Q: The target is a DUF6935 domain-containing protein from the Asgard group, possibly just one domain of it.

Target sequence: MAKKVTNKMYTDFKKFKSAWEKDADSPYNTIMYYLIAALNIEKDPDLANAMMTVVVSKNDSVEDSKSPSGRKLRRTGAAYYIGQFQRNTDIAKSFVGGTQENDYQIDEDKLVMTVVKEQDKRNKEKKIFIQSGGKDNPTPVTLARNKSGQWKLIEYSSICTGVKPRLDTVGDF

Starting minibinder: GPEAELDRWAAAYPESADLKAAALQYVREKVGREDVSKERVAEALLQFKADSGMGDVLDLPPDEFERVVDALYDVLLRQ

The two are predicted to dock like this:
């Protein structure tokens, strides 16, 4: 049974973090905040990096006093995903209302993510599959609960993989 | 060494015959022999996961992703 998660765009780190903390007991909402962070990459990749450190496992980041979160993603790990989102800004949009058919246009006041499947892997871990409007198969994401009961992403390498080109570019030759 | 690290990684997926060989072949093809970098190896590994049909089962959490990238990179440099 499909579930829908609705939120809005955040472009302020402090508001993003405060909003996530109120929603952190939900693995579905935690994924949405990662997507919101990824949407910030186009205009502010450093802000997006700091936002991502809030919602991913702390093992994937290091201390950075210049970051609003006090952390930044490890350069040889989770930070590689930022480059993929930068090269194709449609990837993040595809999870929150963007499709090939609508040229990945989204409503920043009403971001909607669709969860199509989930699996319990072991105590405090869930594998959740989200729908992209630009991929044929649902995208897996694995999360775990920390000691405070907050869900954090622990395996999220598939989110940043490419999507089908926009319809307005297909056949444009 | 890097071969042993790839063997350890592949051993976690016994139902995925030849995962090590498939990943190496795919990454070699995508990166080529010139300007081999960890960044290009990392991008190829992500695309391998997407293209391989193993996206549902092949887990690459960032620490494992980093280790596999390092091992693939070292193997490619020795060629």
């Amino acid at each position: 049974m499909a579930k829908k998660v609705t939120n809005k765009m955040y472009t302020d780190f402090k508001k993003f973090k405060s909003a996530w903390e109120k929603d952190a007991d939900s693995p579905y909402n935690t994924i949405m905040y990662y997507l919101i962070a990824a949407l910030n990459i186009e205009k502010d990749p450093d802000l997006a990096n700091a936002m991502m450190t809030v919602v991913v496992s702390k093992n994937d980041s290091v201390e950075d006093s210049k970051s609003p979160s006090g952390r930044k993603l490890r350069r040889t790990g989770a930070a590689y995903y930022i480059g993929q989102f930068q090269r194709n800004t449609d990837i993040a949009k595809s999870f929150v209302g963007g499709t090939q058919e609508n040229d990945y246009q989204i409503d920043e006041d009403k971001l909607v993510m669709t969860v199509v499947k989930e699996q319990d892997k072991r105590n405090k871990e869930k594998k959740i599959f989200i729908q992209s409007g630009g991929k044929d198969n649902p995208t897996p994401v694995t999360l775990a609960r920390n000691k405070s009961g907050q869900w954090k992403l622990i395996e999220y390498s598939s989110i940043c993989t490419g999507v089908k080109p926009r319809l307005d570019t297909v056949g444009d030759f | 060494g890097p071969e042993a690290e790839l063997d350890r990684w592949a051993a976690a997926y016994p139902e995925s015959a030849d995962l090590k060989a498939a990943a190496l072949q795919y990454v070699r093809e995508k990166v080529g022999r010139e300007d081999v970098s960890k960044e290009r190896v990392a991008e190829a590994l992500l695309q391998f996961k997407a293209d391989s049909g193993m996206g549902d089962v092949l887990d690459l959490p960032p620490d494992e992703f980093e280790r596999v990238v390092d091992a693939l990179y070292d193997v490619l440099l020795r060629q």

A: Every structure and every effect on binding here is a computational prediction, not a measurement.

Q: What does E43M, in the binder's third helix, do?

A: Predicted affinity falls sharply. E43 forms a salt bridge with the target's R87, which uncharged methionine cannot make. The mutant has no reliable docked position, so the lost charge pair is a likely cause, though an inferred one.

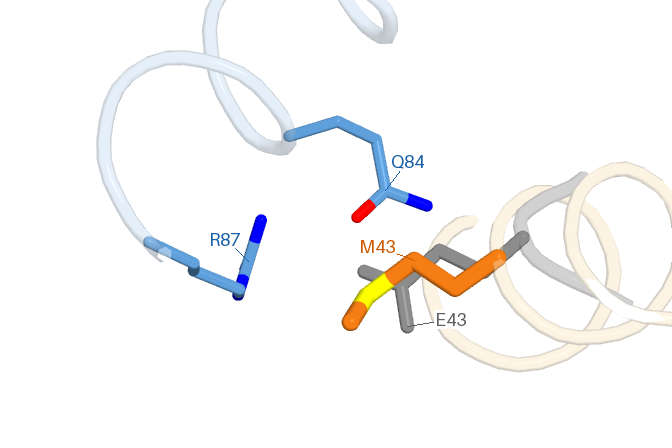
E43M beside Q84 and R87, with the old side chain gray, the new one orange and target residues blue. Each close-up shows one of several predicted models, with close polar atoms joined by dashes; the text counts only contacts that most of the models share.

Q: How about L60A, in the loop after that helix?

A: It comes out behind the starting design in the prediction. The binder's L60 hydrogen-bonds through its backbone to the target's E155. Alanine has the same backbone atoms, yet the binding mode becomes uncertain. Perhaps leucine's side chain helps hold the loop in shape.

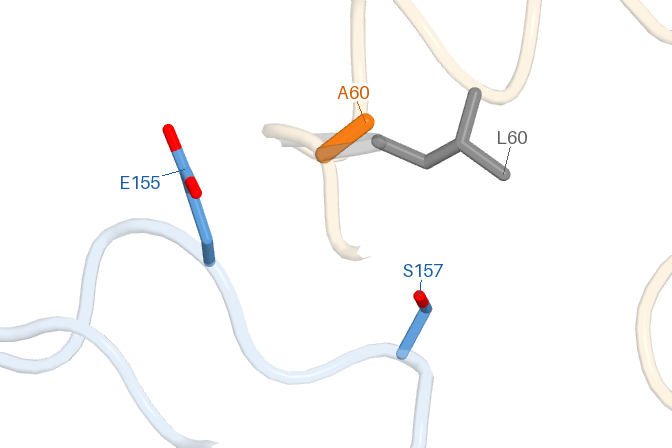
L60A with the target's E155 and S157.

Q: And next door, D59N?

A: Predicted affinity drops. The binder's D59 lies against the target's like-charged E155, but also forms salt bridges with its K121 and K127. Neutral asparagine would ease the repulsion at the cost of both bridges. That may be a poor trade, though no clear pose emerges to check it.

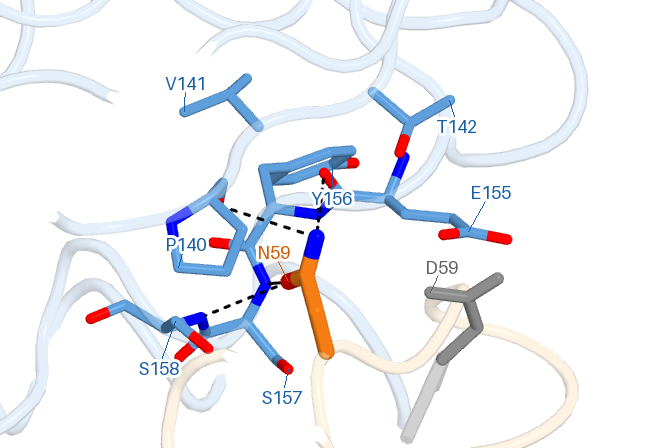
D59N with target residues including P140, T142, E155 and S157.

Q: What happens with E66Y, in the fourth helix?

A: The prediction puts it behind the start. The binder's E66 rests against the target's T76 and hydrogen-bonds to it. Tyrosine can form hydrogen bonds too, but its rigid ring may not suit that spot, and the mutant cannot be placed with confidence.

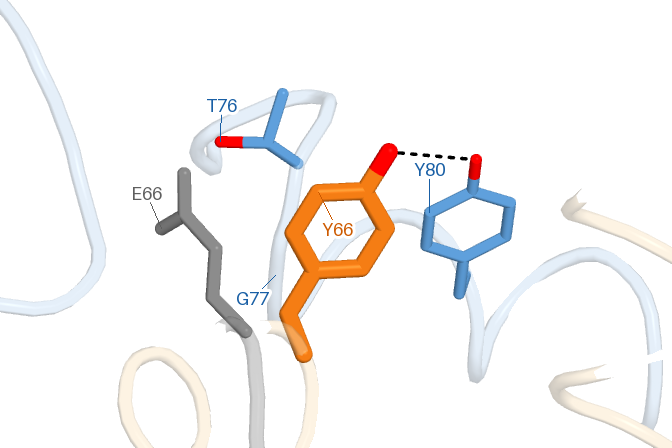
E66Y with the target's T76, G77 and Y80.

Q: Back in the loop, what about P61E?

A: This lowers predicted affinity. The binder's P61 sits against the target's E155. Glutamate would bring a negative charge near another and remove proline's restraint on the backbone. Either could explain why the docking becomes doubtful.

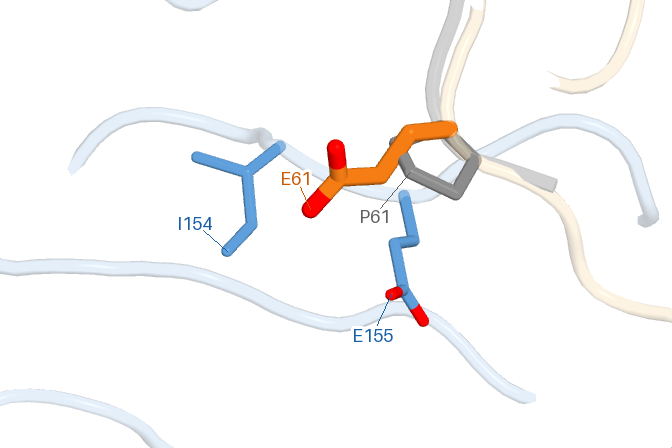
P61E with the target's I154 and E155.

Q: How does F65I, in the fourth helix, fare?

A: It comes out far ahead in the prediction and becomes the current lead. F65 lies against the target's Y80 and Y81, and isoleucine keeps both contacts while adding G77. A smaller hydrophobic side chain plausibly lets the helix settle better on this patch.

The rest of the interface shifts too. Binder E39 gains a salt bridge to target R75, binder K49 packs against S158, and the L60 backbone hydrogen-bonds to Y81. Meanwhile K49 loses its bridge to the target's E155, and binder L46 and D56 pull back from S157 and F129, respectively.

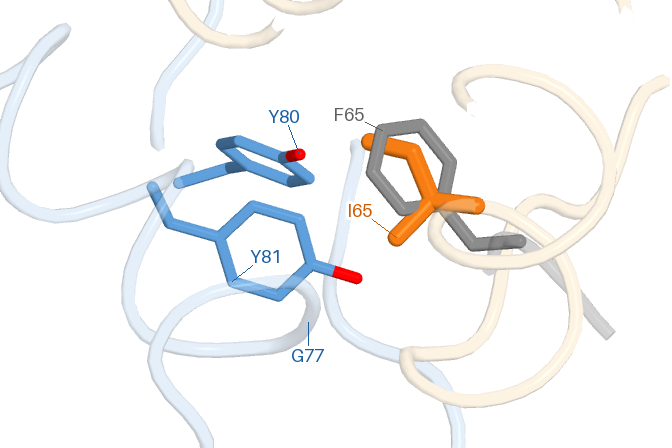
F65I with the target's G77, Y80 and Y81.

Q: With I65 carried forward, what does L46Y do in the third helix?

A: Predicted affinity falls far below the current lead's. The binder's L46 nestles against the target's Y81, Q84 and C160. The mutant finds no convincing fit, which suggests that this space cannot take a bulky ring.

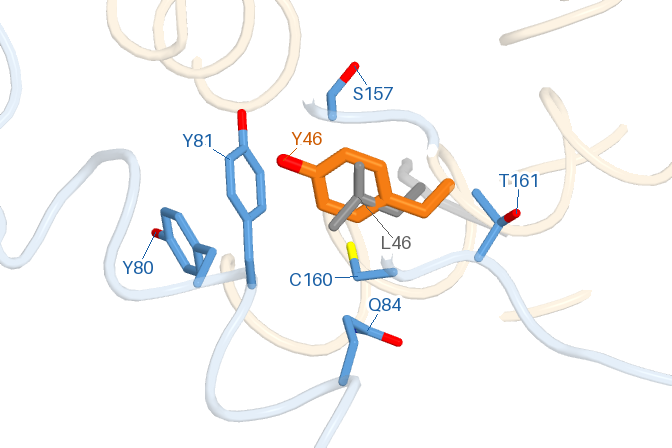
L46Y among target residues including Y81, Q84 and C160.

Q: What about E66Y again, now alongside I65?

A: It lands far behind in the prediction. In the current lead, E66 has a salt bridge to the target's R74 as well as its hydrogen bond to T76. Tyrosine cannot supply that charge, so there seems to be more to lose than before. Again the pose is unresolved.

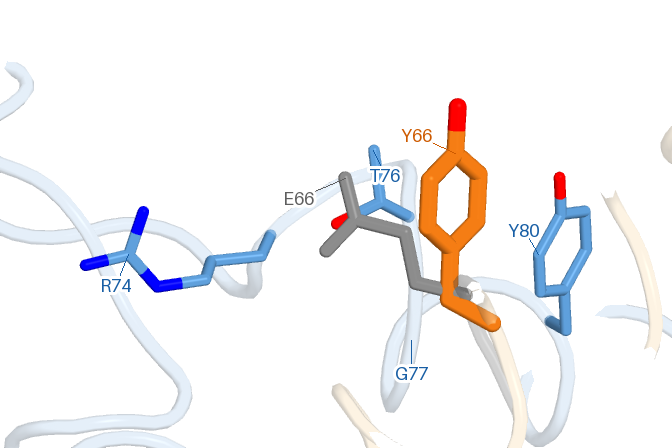
E66Y with the target's R74, T76, G77 and Y80.

Q: And L60I in the binder's loop?

A: Predicted affinity drops steeply. The L60 backbone hydrogen-bonds to the target's Y81 and E155, whereas I60 only grazes those two and S157. Binder D59 picks up a salt bridge to K127, but E43, L46 and K49 lose packing against the target's R87, C160 and S158, respectively. Isoleucine branches closer to the backbone and may distort the loop. Taken with L60A, this suggests that leucine's particular shape matters.

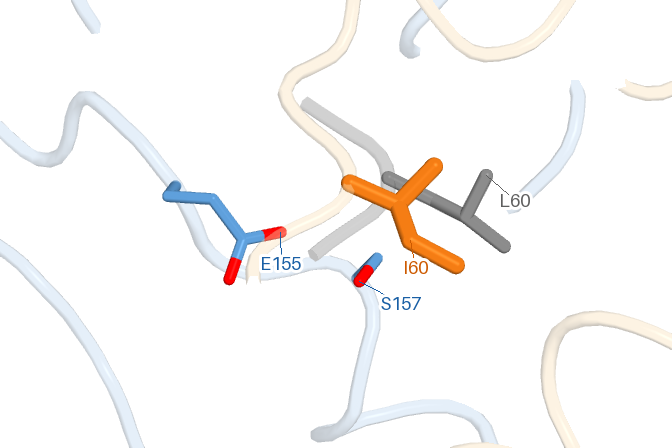
L60I with the target's E155 and S157.

Q: What comes of P62A, at the start of the fourth helix?

A: The mutant trails the current lead by a wide margin in the prediction. The binder's P62 tucks in among the target's D60, G77, A78, Y81 and Y156. Alanine would fill less of that space and stiffen the helix start less, which may be why no dependable pose remains.

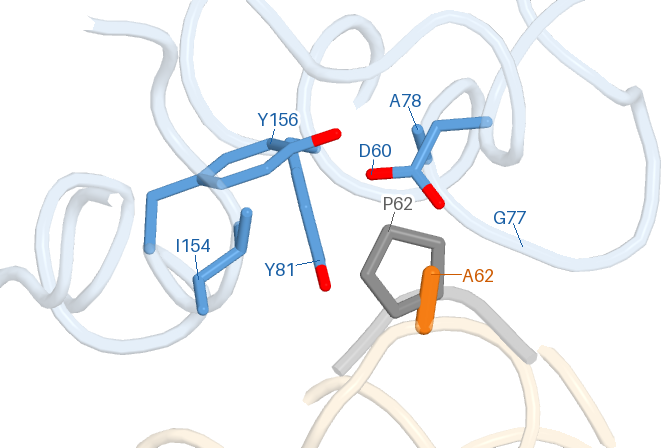
P62A among target residues including D60, A78, Y81 and Y156.

Q: How does K38F, in the third helix, turn out?

A: There is a large fall in predicted affinity. The binder's K38 only brushes the target's Y80, and although phenylalanine could in principle stack there, the mutant's placement is uncertain. So faint a starting contact does not explain the loss.

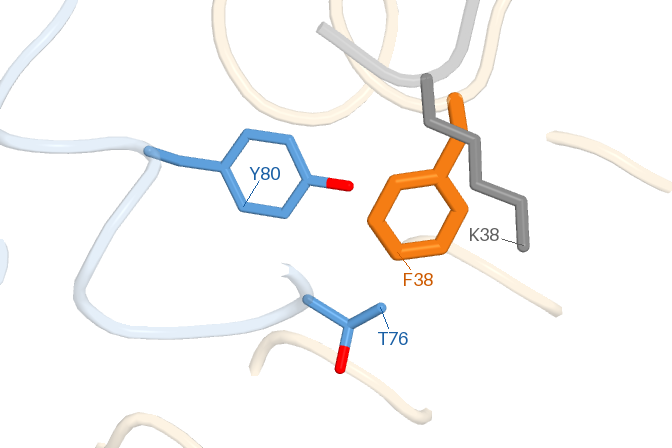
K38F with the target's T76 and Y80.

Q: Returning to binder position 43, what about E43V?

A: It comes out behind the current lead in the prediction. Valine still lies against the target's R87, as glutamate does, but the salt bridge is gone. As with methionine, a hydrophobic side chain appears to be no substitute for the charge.

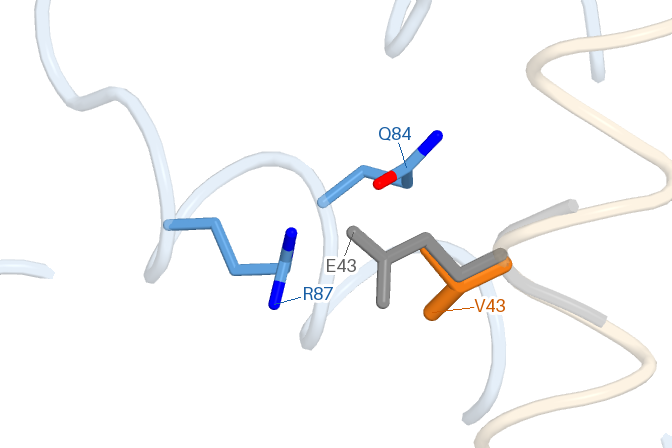
E43V with the target's Q84 and R87.

Q: What is the effect of D56Q, in the loop?

A: Predicted affinity is much lower. The binder's D56 only skims the target's K127, F129, P138 and P140, and glutamine keeps no consistent contact. Elsewhere, binder E39 trades its R75 salt bridge for packing against Y80, D59 moves off E155 and pairs with K127, and the L58 backbone hydrogen-bonds to S157. Aspartate may help set the loop's shape, but its own contacts hardly account for the drop.

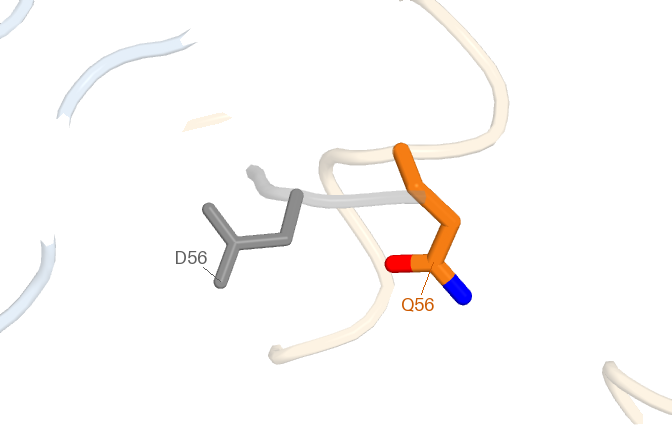
D56Q with the old binder laid onto the new pose and no target residue close enough to draw.

Q: And E66L?

A: The prediction places it far behind. Leucine's side chain can make neither the salt bridge to the target's R74 nor the hydrogen bond to T76, and the docking is unreliable. Together with the tyrosine mutants, this points to a preference for an acidic side chain here.

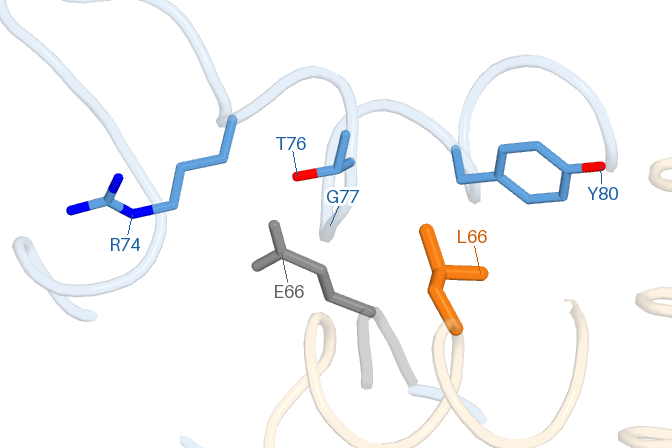
E66L with the target's R74, T76, G77 and Y80.

Q: What does E43D do?

A: Predicted affinity rises, and this mutant becomes the current lead. Aspartate keeps the packing and salt bridge with the target's R87 and adds a hydrogen bond to Q84. Unlike methionine or valine it preserves the charge, and its shorter reach seems to position the carboxylate for both partners.

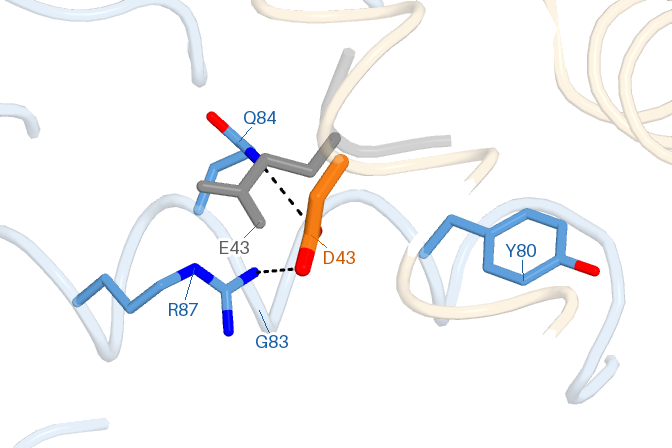
E43D with the target's Y80, G83, Q84 and R87.

Q: With D43 and I65 in place, how does L46F fare?

A: It comes out far behind in the prediction. The binder's L46 still sits against the target's Y81, Q84 and C160, and phenylalanine leaves no trustworthy pose. Since it lacks tyrosine's hydroxyl and also loses heavily, the ring's size or shape is the likelier problem in both.

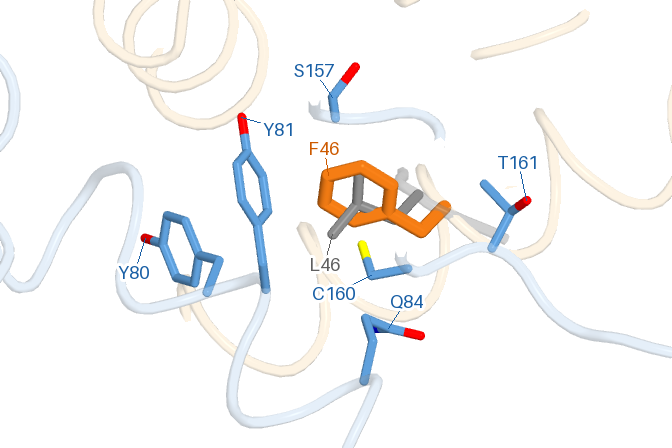
L46F among target residues including Y81, Q84 and C160.

Q: Which design is best overall?

A: The one carrying F65I and E43D. It is far ahead of the start in predicted affinity, and its interface is modelled with confidence.

Final sequence: GPEAELDRWAAAYPESADLKAAALQYVREKVGREDVSKERVADALLQFKADSGMGDVLDLPPDEIERVVDALYDVLLRQ

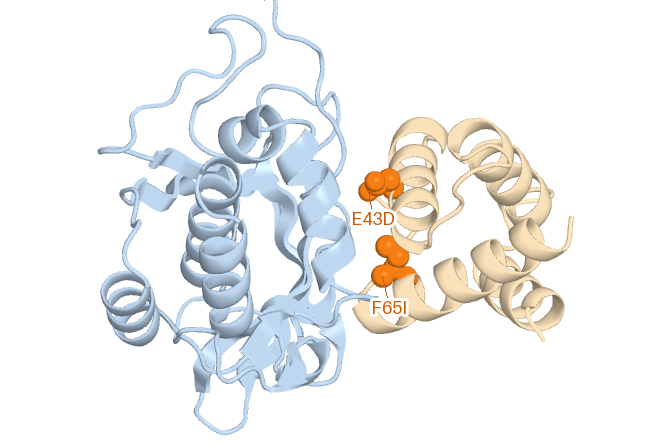
The whole final complex, with the target pale blue, the binder pale orange and the swapped side chains D43 and I65 as orange spheres.

Q: What does this target want from a binder?

A: The predictions favor compact nonpolar side chains around the target's Y80 and Y81. On the binder, that means isoleucine at 65, leucine at 46 and proline at 62, with A42 and V69 also lying against Y80. Aromatic rings do less well at both 46 and 65.

Around that patch, they favor acids facing the target's arginines: binder D43 with R87 and nearby Q84, E66 with R74 and nearby T76, and E39 with R75, though position 39 is untested. Uncharged replacements at 43 and 66 lower predicted affinity.

They also favor keeping the binder's loop intact, so that the L60 backbone can hydrogen-bond to the target's Y81, E155 and S157. The swaps tried at 56, 59, 60 and 61 all come out behind, as does phenylalanine at 38, so even conservative swaps and lightly touching positions call for caution.